# Tuning a nanobody against a peptidoglycan binding-like protein

The target is a peptidoglycan binding-like domain-containing protein from Alphaproteobacteria.

Target sequence: MTRLTKPVGQAVQNQPGDARYVQFLLNEWRALRGMEALAVDGIVGPLTNAAIRAFQQAETGLVDGQVDRDGPSIKKLEALHIATIVAHVNPIDPYSIHSGLPPVLGTLTPERMADHYLDELRKAQG

Starting nanobody, numbered sequentially along the chain: EVQLVESGGGLVQPGGSLRLSCAASGFTVSYSKIAWFRQAPGKEREGVSGILSFVDITYYADSVKGRFTISSDNAKNTVYLQMNSLRPEDTAVYYCARARIGKRNMLKESSYAYWGKGTLVTVSS

A model of the two together, with the target as the first chain:
């Protein structure tokens, strides 16, 4: 189940909360590539549309400029966020000192913690 | 203890192939940013390829695209670099490296804090 209510991208009616969520997730991918962050402002203009297409060209192979509710783009973006969360809570990396995440250790699996943080991230976007 | 051990280097003729291995211990490869770097004599160390296997994100330097393939065997906690169509310019010591958590840019050498000792690849007649 994806956390988008509507598609985000070109030729769609963009909901600001969904757009901010996608912009945030795209910024995690863009950081891997040394690219500048998008404004997380809910406004889908040329920069956000170009970022969607660049991500699709590089990572999914289906370049339609749209991040659909249950499509390959959103699935891969959310998986990247989960990978980021799991790496931050991995106790065998003693150099992970600035995660910015609350300590959520104990009995929860890293995947369940990441799902919780995805839900909270989406809620924060409105 | 984080440890990376490279193997598979050797002497090969131009046009030949080698597969390098990076056996990792002390951390889980699939959730880590892992990259191969190389340093030729008299040159600065340069990035070759990188992987974040949990999400199947890979990258390659332009000079190796189409010839080199990075992959992982997560059950063995090992990353591989398959090098095909080798050229004399590929001669270098190849290093496996792991990025520090919180360093986002997979392409920058400064993102990588843990390094193996390297394995020598020589491409010569």
């Amino acid at each position: 189940m994806t956390r988008l209510t509507k598609p985000v991208g070109q030729a769609v009616q963009n909901q600001p909360g969904d757009a901010r969520y996608v912009q945030f997730l795209l910024n995690e991918w863009r950081a891997l590539r040394g690219m500048e962050a998008l404004a997380v402002d809910g406004i889908v203009g040329p920069l956000t549309n170009a970022a969607i297409r660049a991500f699709q060209q590089a990572e999914t192979g289906l370049v339609d400029g749209q991040v659909d509710r249950d499509g390959p783009s959103i699935k891969k973006l959310e998986a990247l966020h989960i990978a980021t969360i799991v790496a931050h809570v991995n106790p065998i990396d003693p150099y992970s000192i600035h995660s910015g995440l609350p300590p959520v250790l104990g009995t929860l699996t890293p995947e369940r913690m990441a799902d919780h943080y995805l839900d909270e991230l989406r809620k924060a976007q409105g | 203890e984080v440890q990376l051990v490279e193997s598979g280097g050797g002497l090969v003729q131009p046009g030949g192939s080698l597969r390098l291995s990076c056996a990792a211990s002390g951390f889980t490869v699939s959730y880590s940013k892992i990259a191969w770097f190389r340093q030729a004599p008299g040159k600065e160390r340069e990035g070759v390829s990188g992987i974040l296997s949990f999400v199947d994100i890979t990258y390659y330097a332009d000079s190796v695209k189409g010839r080199f393939t990075i992959s992982s065997d997560n059950a063995k906690n090992t990353v591989y670099l398959q090098m095909n169509s080798l050229r004399p310019e590929d001669t270098a010591v190849y290093y496996c490296a792991r990025a520090r958590i919180g360093k986002r840019n997979m392409l920058k050498e400064s993102s990588y804090a843990y390094w193996g000792k390297g394995t020598l690849v020589t491409v010569s007649s």

All structures here are modelled, so read every effect on binding as a prediction rather than a measurement.

## 1. What do V55I and N105H do to the starting nanobody?

Predicted binding is essentially unchanged by V55I and N105H, so the starting design remains the template, the best design so far. In CDR2, isoleucine repeats valine's contacts with target A79 and L80 and its backbone hydrogen bond to target K76. In CDR3, histidine rests against target R33 and G34, which asparagine only grazes. Binder Y59 replaces L107 against target R33, while binder F54 loses target I82.

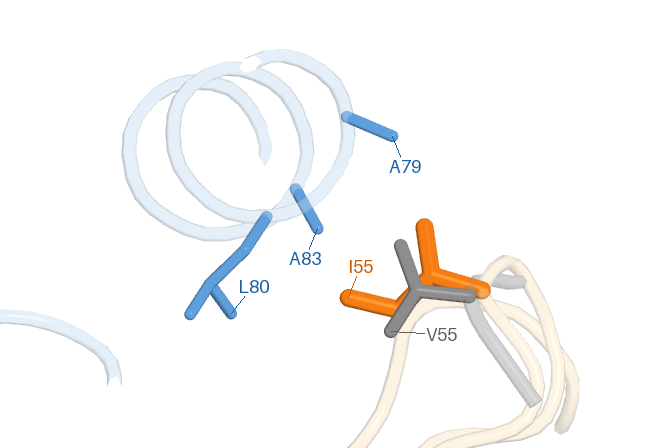
V55I beside target A79, L80 and A83, with the old side chain gray, the new one orange and target residues blue. Only one of the repeated predictions is pictured each time, with dashes for its possible hydrogen bonds; the text counts only contacts that most of the models share.

## 2. How does CDR2 respond to F54Y and I57R?

The variant with F54Y and I57R ranks far worse and is dropped. In the template, F54 lies against target I82 and A83, and I57 against target L32, E59 and L80. The variant cannot be placed reliably. Putting charged arginine between two leucines may be costly even with a glutamate nearby, but tyrosine's hydroxyl could also contribute.

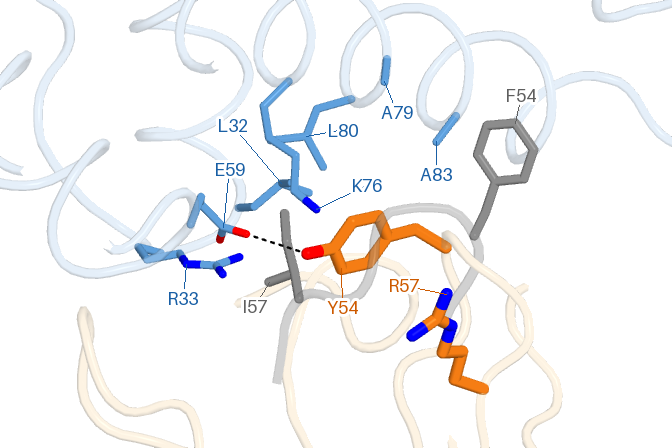
F54Y and I57R with target L32, R33, E59, K76, A79, L80 and A83.

## 3. What happens with M106D in CDR3?

Predicted affinity falls sharply with M106D, and the template stays. Binder M106 holds target L32 through both a backbone-to-backbone hydrogen bond and side-chain packing. With aspartate, no dependable complex emerges. Aspartate could in principle make the same backbone bond, so the likely problem is a short, charged side chain facing a greasy leucine.

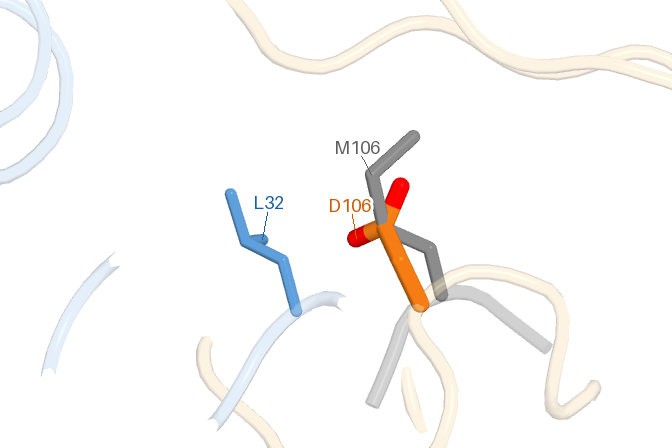
M106D next to target L32.

## 4. What does F54Q change?

F54Q ranks better and becomes part of the template. At this CDR2 position, phenylalanine contacts target I82 and A83, whereas glutamine keeps only A83. Binder Y31 also leaves target V86. These losses do not explain the gain, though a flexible polar side chain may suit a partly exposed site better than an aromatic ring.

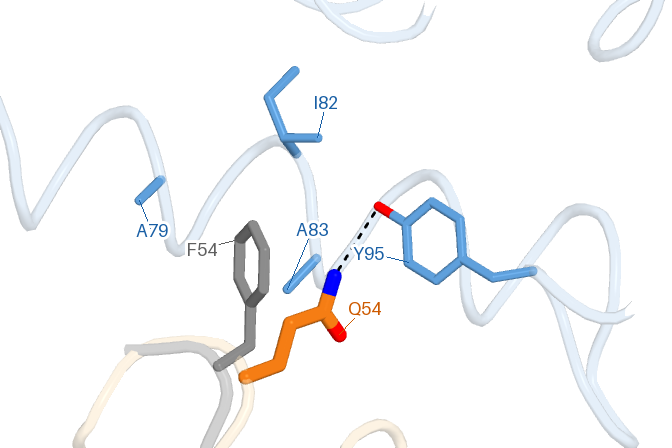
F54Q among target A79, I82, A83 and Y95.

## 5. How do Y31Q and D56A fare together?

Y31Q with D56A is predicted to diminish binding, so neither is kept. Y31 in CDR1 has no stable target contact in this template, while D56 in CDR2 makes a backbone hydrogen bond to target K76. The variant's placement is uncertain. Removing a negative charge near that lysine is a plausible cost, but the swaps cannot be judged separately.

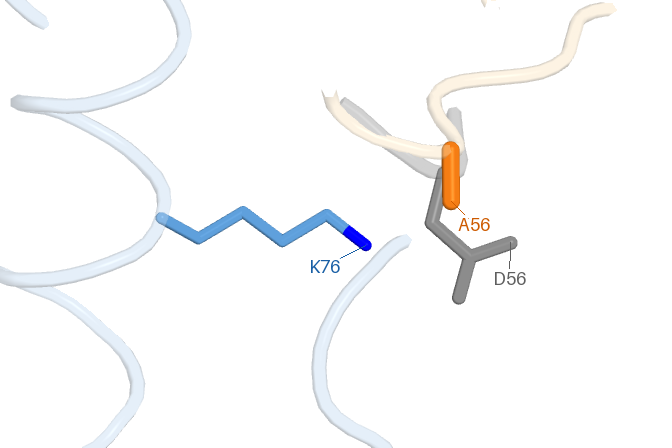
D56A beside target K76.

## 6. What comes of pairing T58H with I101P?

The modelled interface improves with T58H and I101P, and both enter the template. In CDR2, histidine retains threonine's backbone hydrogen bond to target R33 and also bonds to target E59. In CDR3, isoleucine contacts target P91, while proline meets both P91 and I92.

Salt bridges also appear from binder D56 to target K76 and from binder R98 to target D93. Proline restricts the backbone and may settle CDR3 against this target loop, although either swap could be responsible for the gain.

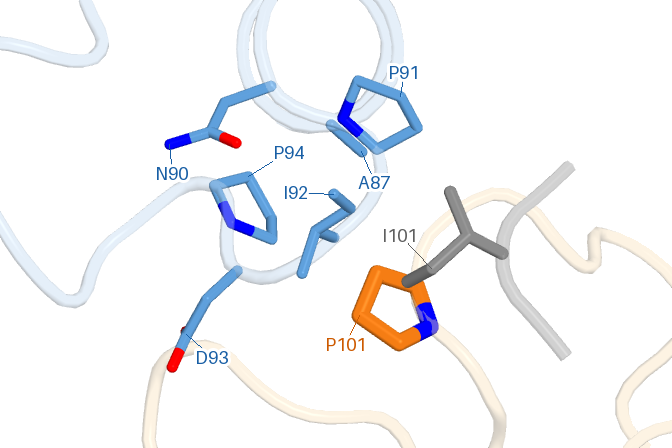
I101P with target A87, N90, P91, I92, D93 and P94.

## 7. What is the effect of V55L?

Predicted binding is greatly reduced by V55L, so valine stays. It nestles against target A79 and L80 from CDR2, whereas the leucine variant yields no trustworthy arrangement. Size alone is an unlikely cause, since the equally large isoleucine is tolerated in variant 1. Valine and isoleucine both branch right next to the backbone, and that shape may be what fits this helix.

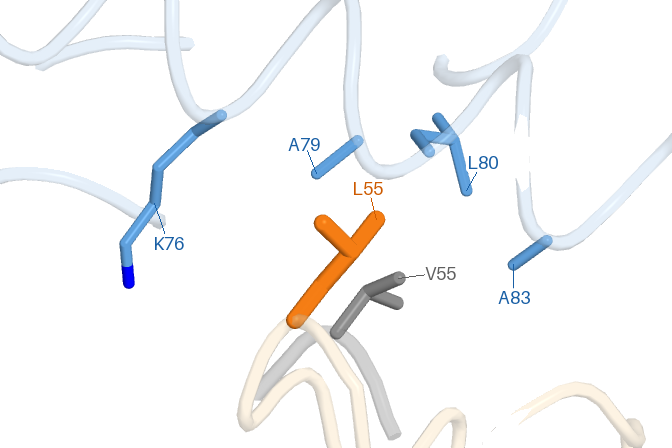
V55L facing target K76, A79, L80 and A83.

## 8. Does Y31F make a difference in CDR1?

Y31F ranks about the same and is not adopted. Binder Y31 now leans on target Y95, and phenylalanine does likewise, suggesting that the hydroxyl adds little. The salt bridge from binder R98 to target D93 disappears with no evident penalty.

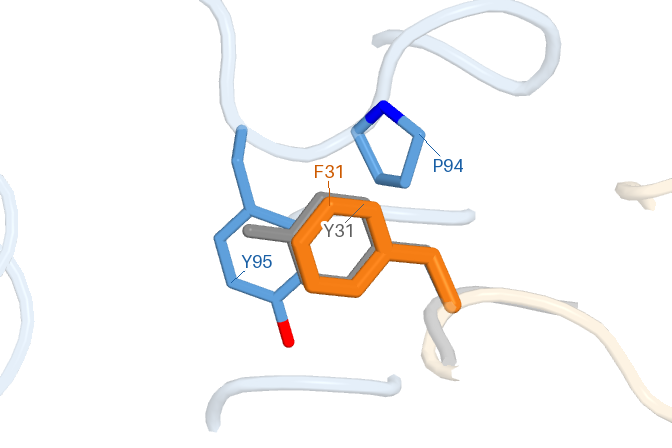
Y31F near target P94 and Y95.

## 9. What about S32Y, one position along?

With S32Y, predicted affinity falls, and the template is retained. Serine has no lasting target contact, while tyrosine reaches target D93. Meanwhile, binder I57 loses its contact with target L32. The bulky ring may shift the nanobody, gaining a loop contact at the expense of more useful hydrophobic packing.

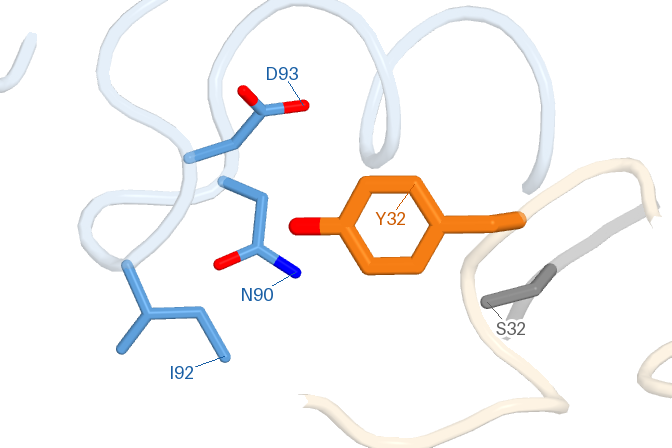
S32Y alongside target N90, I92 and D93.

## 10. How does Y31T compare with the template?

Y31T leaves predicted binding about level, so tyrosine remains. The smaller threonine gives up the contact with target Y95 and finds no stable replacement. Together with Y31F, this suggests that neither the ring nor its hydroxyl contributes much at this CDR1 position.

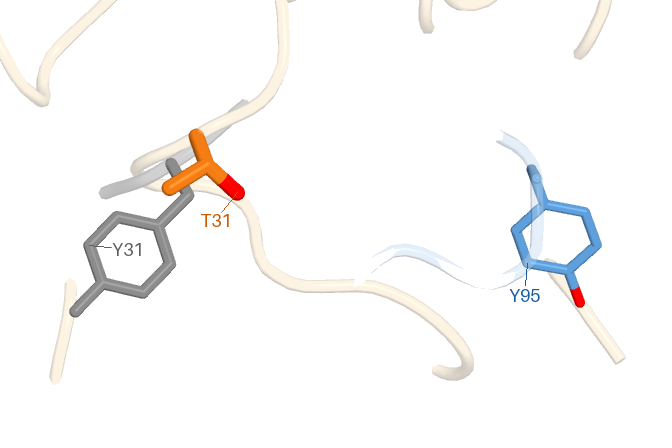
Y31T with target Y95.

## 11. Where do L52I and L107D lead?

The modelled interface deteriorates with L52I and L107D, and both are discarded. In CDR2, position 52 goes from brushing target L80 to resting against target L32. In CDR3, aspartate keeps leucine's contact with target R33 and adds a salt bridge to it. Binder Y31 also gains target A83.

However, binder I57 loses target L32, and binder H58 loses its backbone bond to target R33. Charged groups must shed water to pair, so the new bridge may not repay those losses.

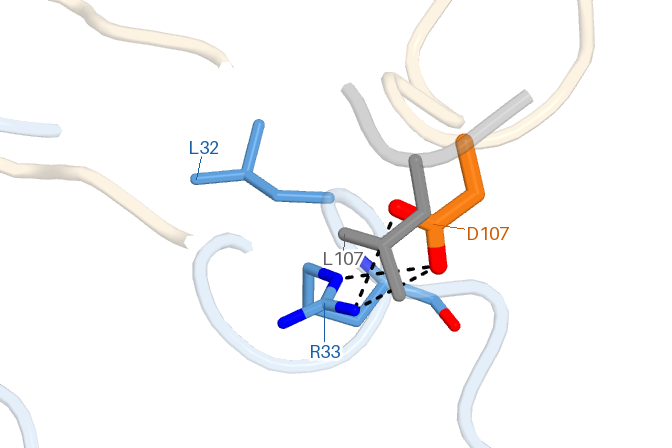
L107D beside target L32 and R33.

## 12. What follows from Q54L and P101R?

Q54L with P101R ranks worse, leaving the template as it is. In CDR2, leucine sits more closely against target A83 than glutamine does. In CDR3, arginine keeps target P91, loses target I92 and hydrogen-bonds to the backbone of target A87. The bridge from binder R98 to target D93 is lost. Both swaps replace residues from earlier gains, and either could account for the decline.

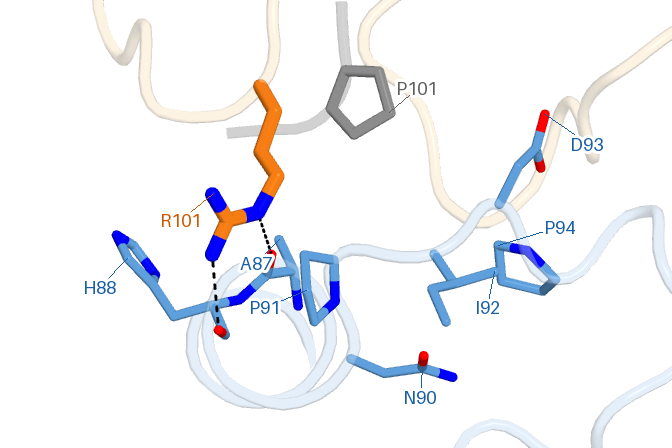
P101R with target A87, H88 and N90 through P94.

## 13. How does K33I play out in CDR1?

K33I is predicted to boost binding and joins the template. The binder's lysine lies against target L32, which isoleucine only skims. Binder D56 also loses its salt bridge to target K76, and binder L107 its contact with target R33. The contacts therefore do not explain the result. One possibility is that removing a charge beside hydrophobic target L32 makes that patch easier to bury.

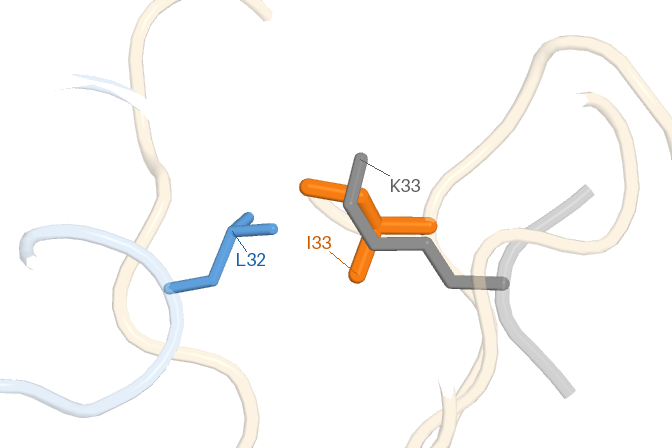
K33I next to target L32.

## 14. Does N105S matter in CDR3?

N105S reduces predicted binding, so asparagine stays. Asparagine lightly touches target A31 through G34, while the shorter serine grazes only A31 and L32. Binder R104 gains a backbone-to-backbone hydrogen bond with target L32, but binder I57 loses its hold on that residue. A lightly engaged position may thus influence how neighbouring loops sit.

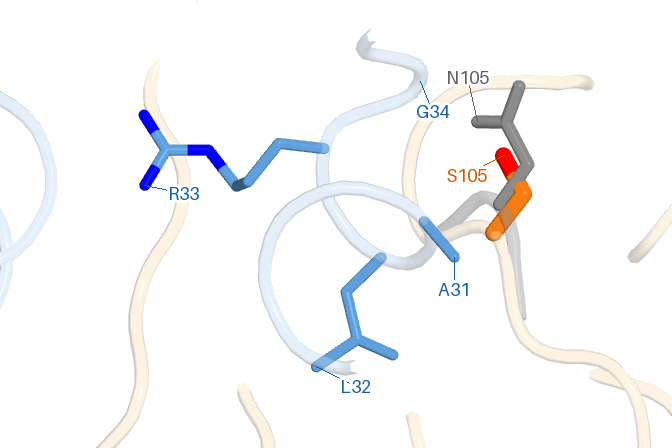
N105S beside target A31, L32, R33 and G34.

## 15. What does G26N bring?

Predicted affinity holds roughly steady with G26N, which is not carried forward. This CDR1 glycine makes only glancing contact with target I92, and asparagine has no consistent partner. The position appears peripheral to the interface.

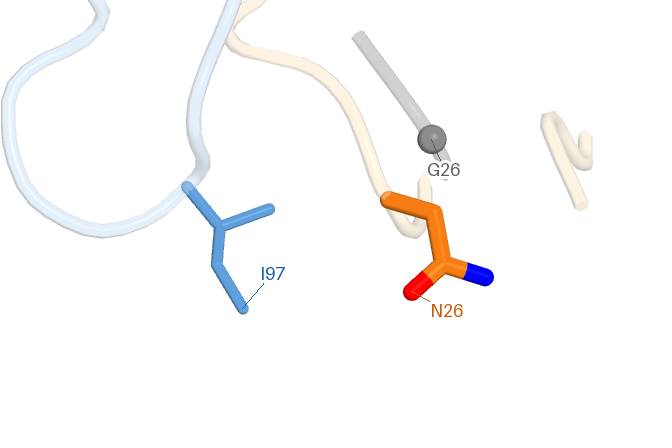
G26N with target I97.

## 16. How do F27G and R104L affect the complex?

Together, F27G and R104L rank worse and are set aside. In CDR1, glycine loses phenylalanine's faint contact with target I92. In CDR3, leucine meets target L32 and T84, whereas arginine meets target A31. Binder I57 gains target K76 but loses target L32. The new leucine may compete for that patch, or the glycine may loosen CDR1.

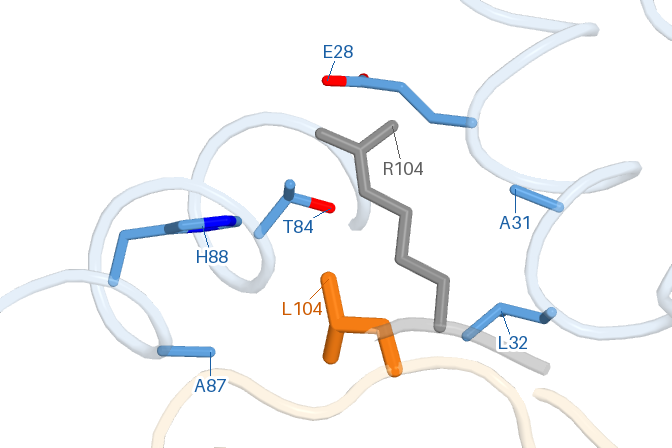
R104L among target E28, A31, L32, T84, A87 and H88.

## 17. What results from S32G and H58T?

Predicted affinity rises with S32G and H58T, making this variant the template. In CDR1, glycine just reaches target A87, where serine has no regular contact. In CDR2, histidine by now only brushes target R33, and the restored threonine brushes target R33 and E59.

Binder I57 adds target K76, this time without giving up target L32. Smaller side chains may let the loops settle closer, though neither swap can be credited alone.

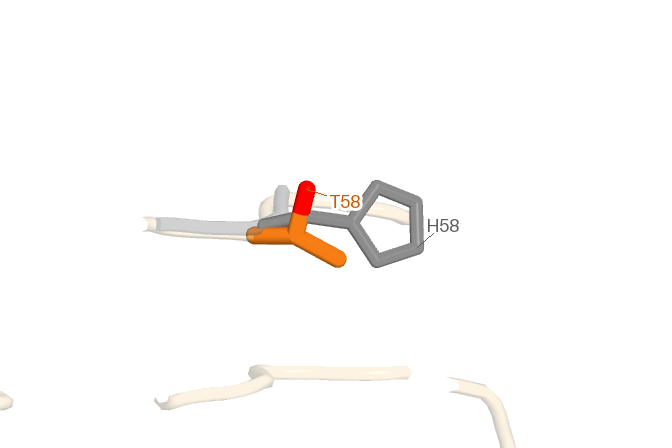
H58T, with no target residue close enough to be drawn.

## 18. What do Q54F and P101A do in combination?

Q54F with P101A ranks far worse, and neither is kept. In CDR2, phenylalanine adds target A79 to glutamine's contact with target A83. In CDR3, alanine loses proline's contact with target D93 and merely grazes target A87.

Binder T58 gains a backbone bond to target R33, but binder I57 loses target K76 and binder Y59 loses target R33. Variant 4 already favors glutamine over phenylalanine, and losing proline's rigidity may add to the cost.

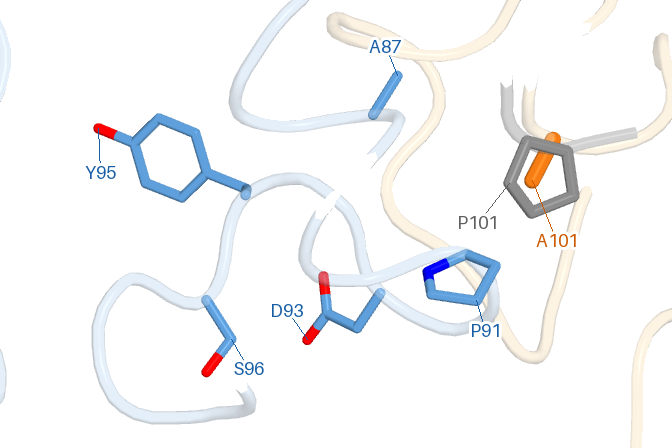
P101A with target A87, P91, D93, Y95 and S96.

## What this target wants from a binder

The best design is variant 17, which differs from the start by S32G, K33I, F54Q and I101P. It ranks far better than the starting nanobody, and its interface is predicted with confidence.

Final sequence: EVQLVESGGGLVQPGGSLRLSCAASGFTVSYGIIAWFRQAPGKEREGVSGILSQVDITYYADSVKGRFTISSDNAKNTVYLQMNSLRPEDTAVYYCARARPGKRNMLKESSYAYWGKGTLVTVSS

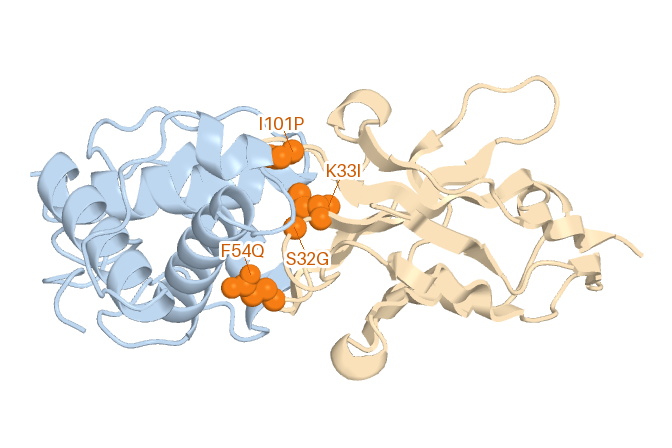
The whole final complex, with the target pale blue, the binder pale orange and side chains that differ from the start as orange spheres.

The predictions favor a hydrophobic grip on the helical surface around target L32, A79 and L80. Binder V55 covers target A79 and L80 and makes a backbone bond to target K76. Binder I57 spans target L32, E59, K76 and L80, while binder M106 holds target L32 by side chain and backbone. Around them, binder Y59 meets target R33, and binder R104 meets target A31 and T84.

On the binder, the preferred choices are valine or isoleucine at 55, methionine over aspartate at 106, glutamine over phenylalanine at 54, and isoleucine over lysine at 33. A nonpolar residue at 57, a small one at 32 and proline at 101 also look favorable, though that evidence comes mostly from paired swaps. Position 31 tolerates phenylalanine or threonine in an earlier template, although its tyrosine ends up against target V86 and N90.

The predictions argue against leucine at binder position 55, bulk at 32, serine at 105 and charge in the hydrophobic patch. They also discourage trading established packing for new contacts: every variant seen to lose the contact between binder I57 and target L32 ranks worse, whatever it gains elsewhere.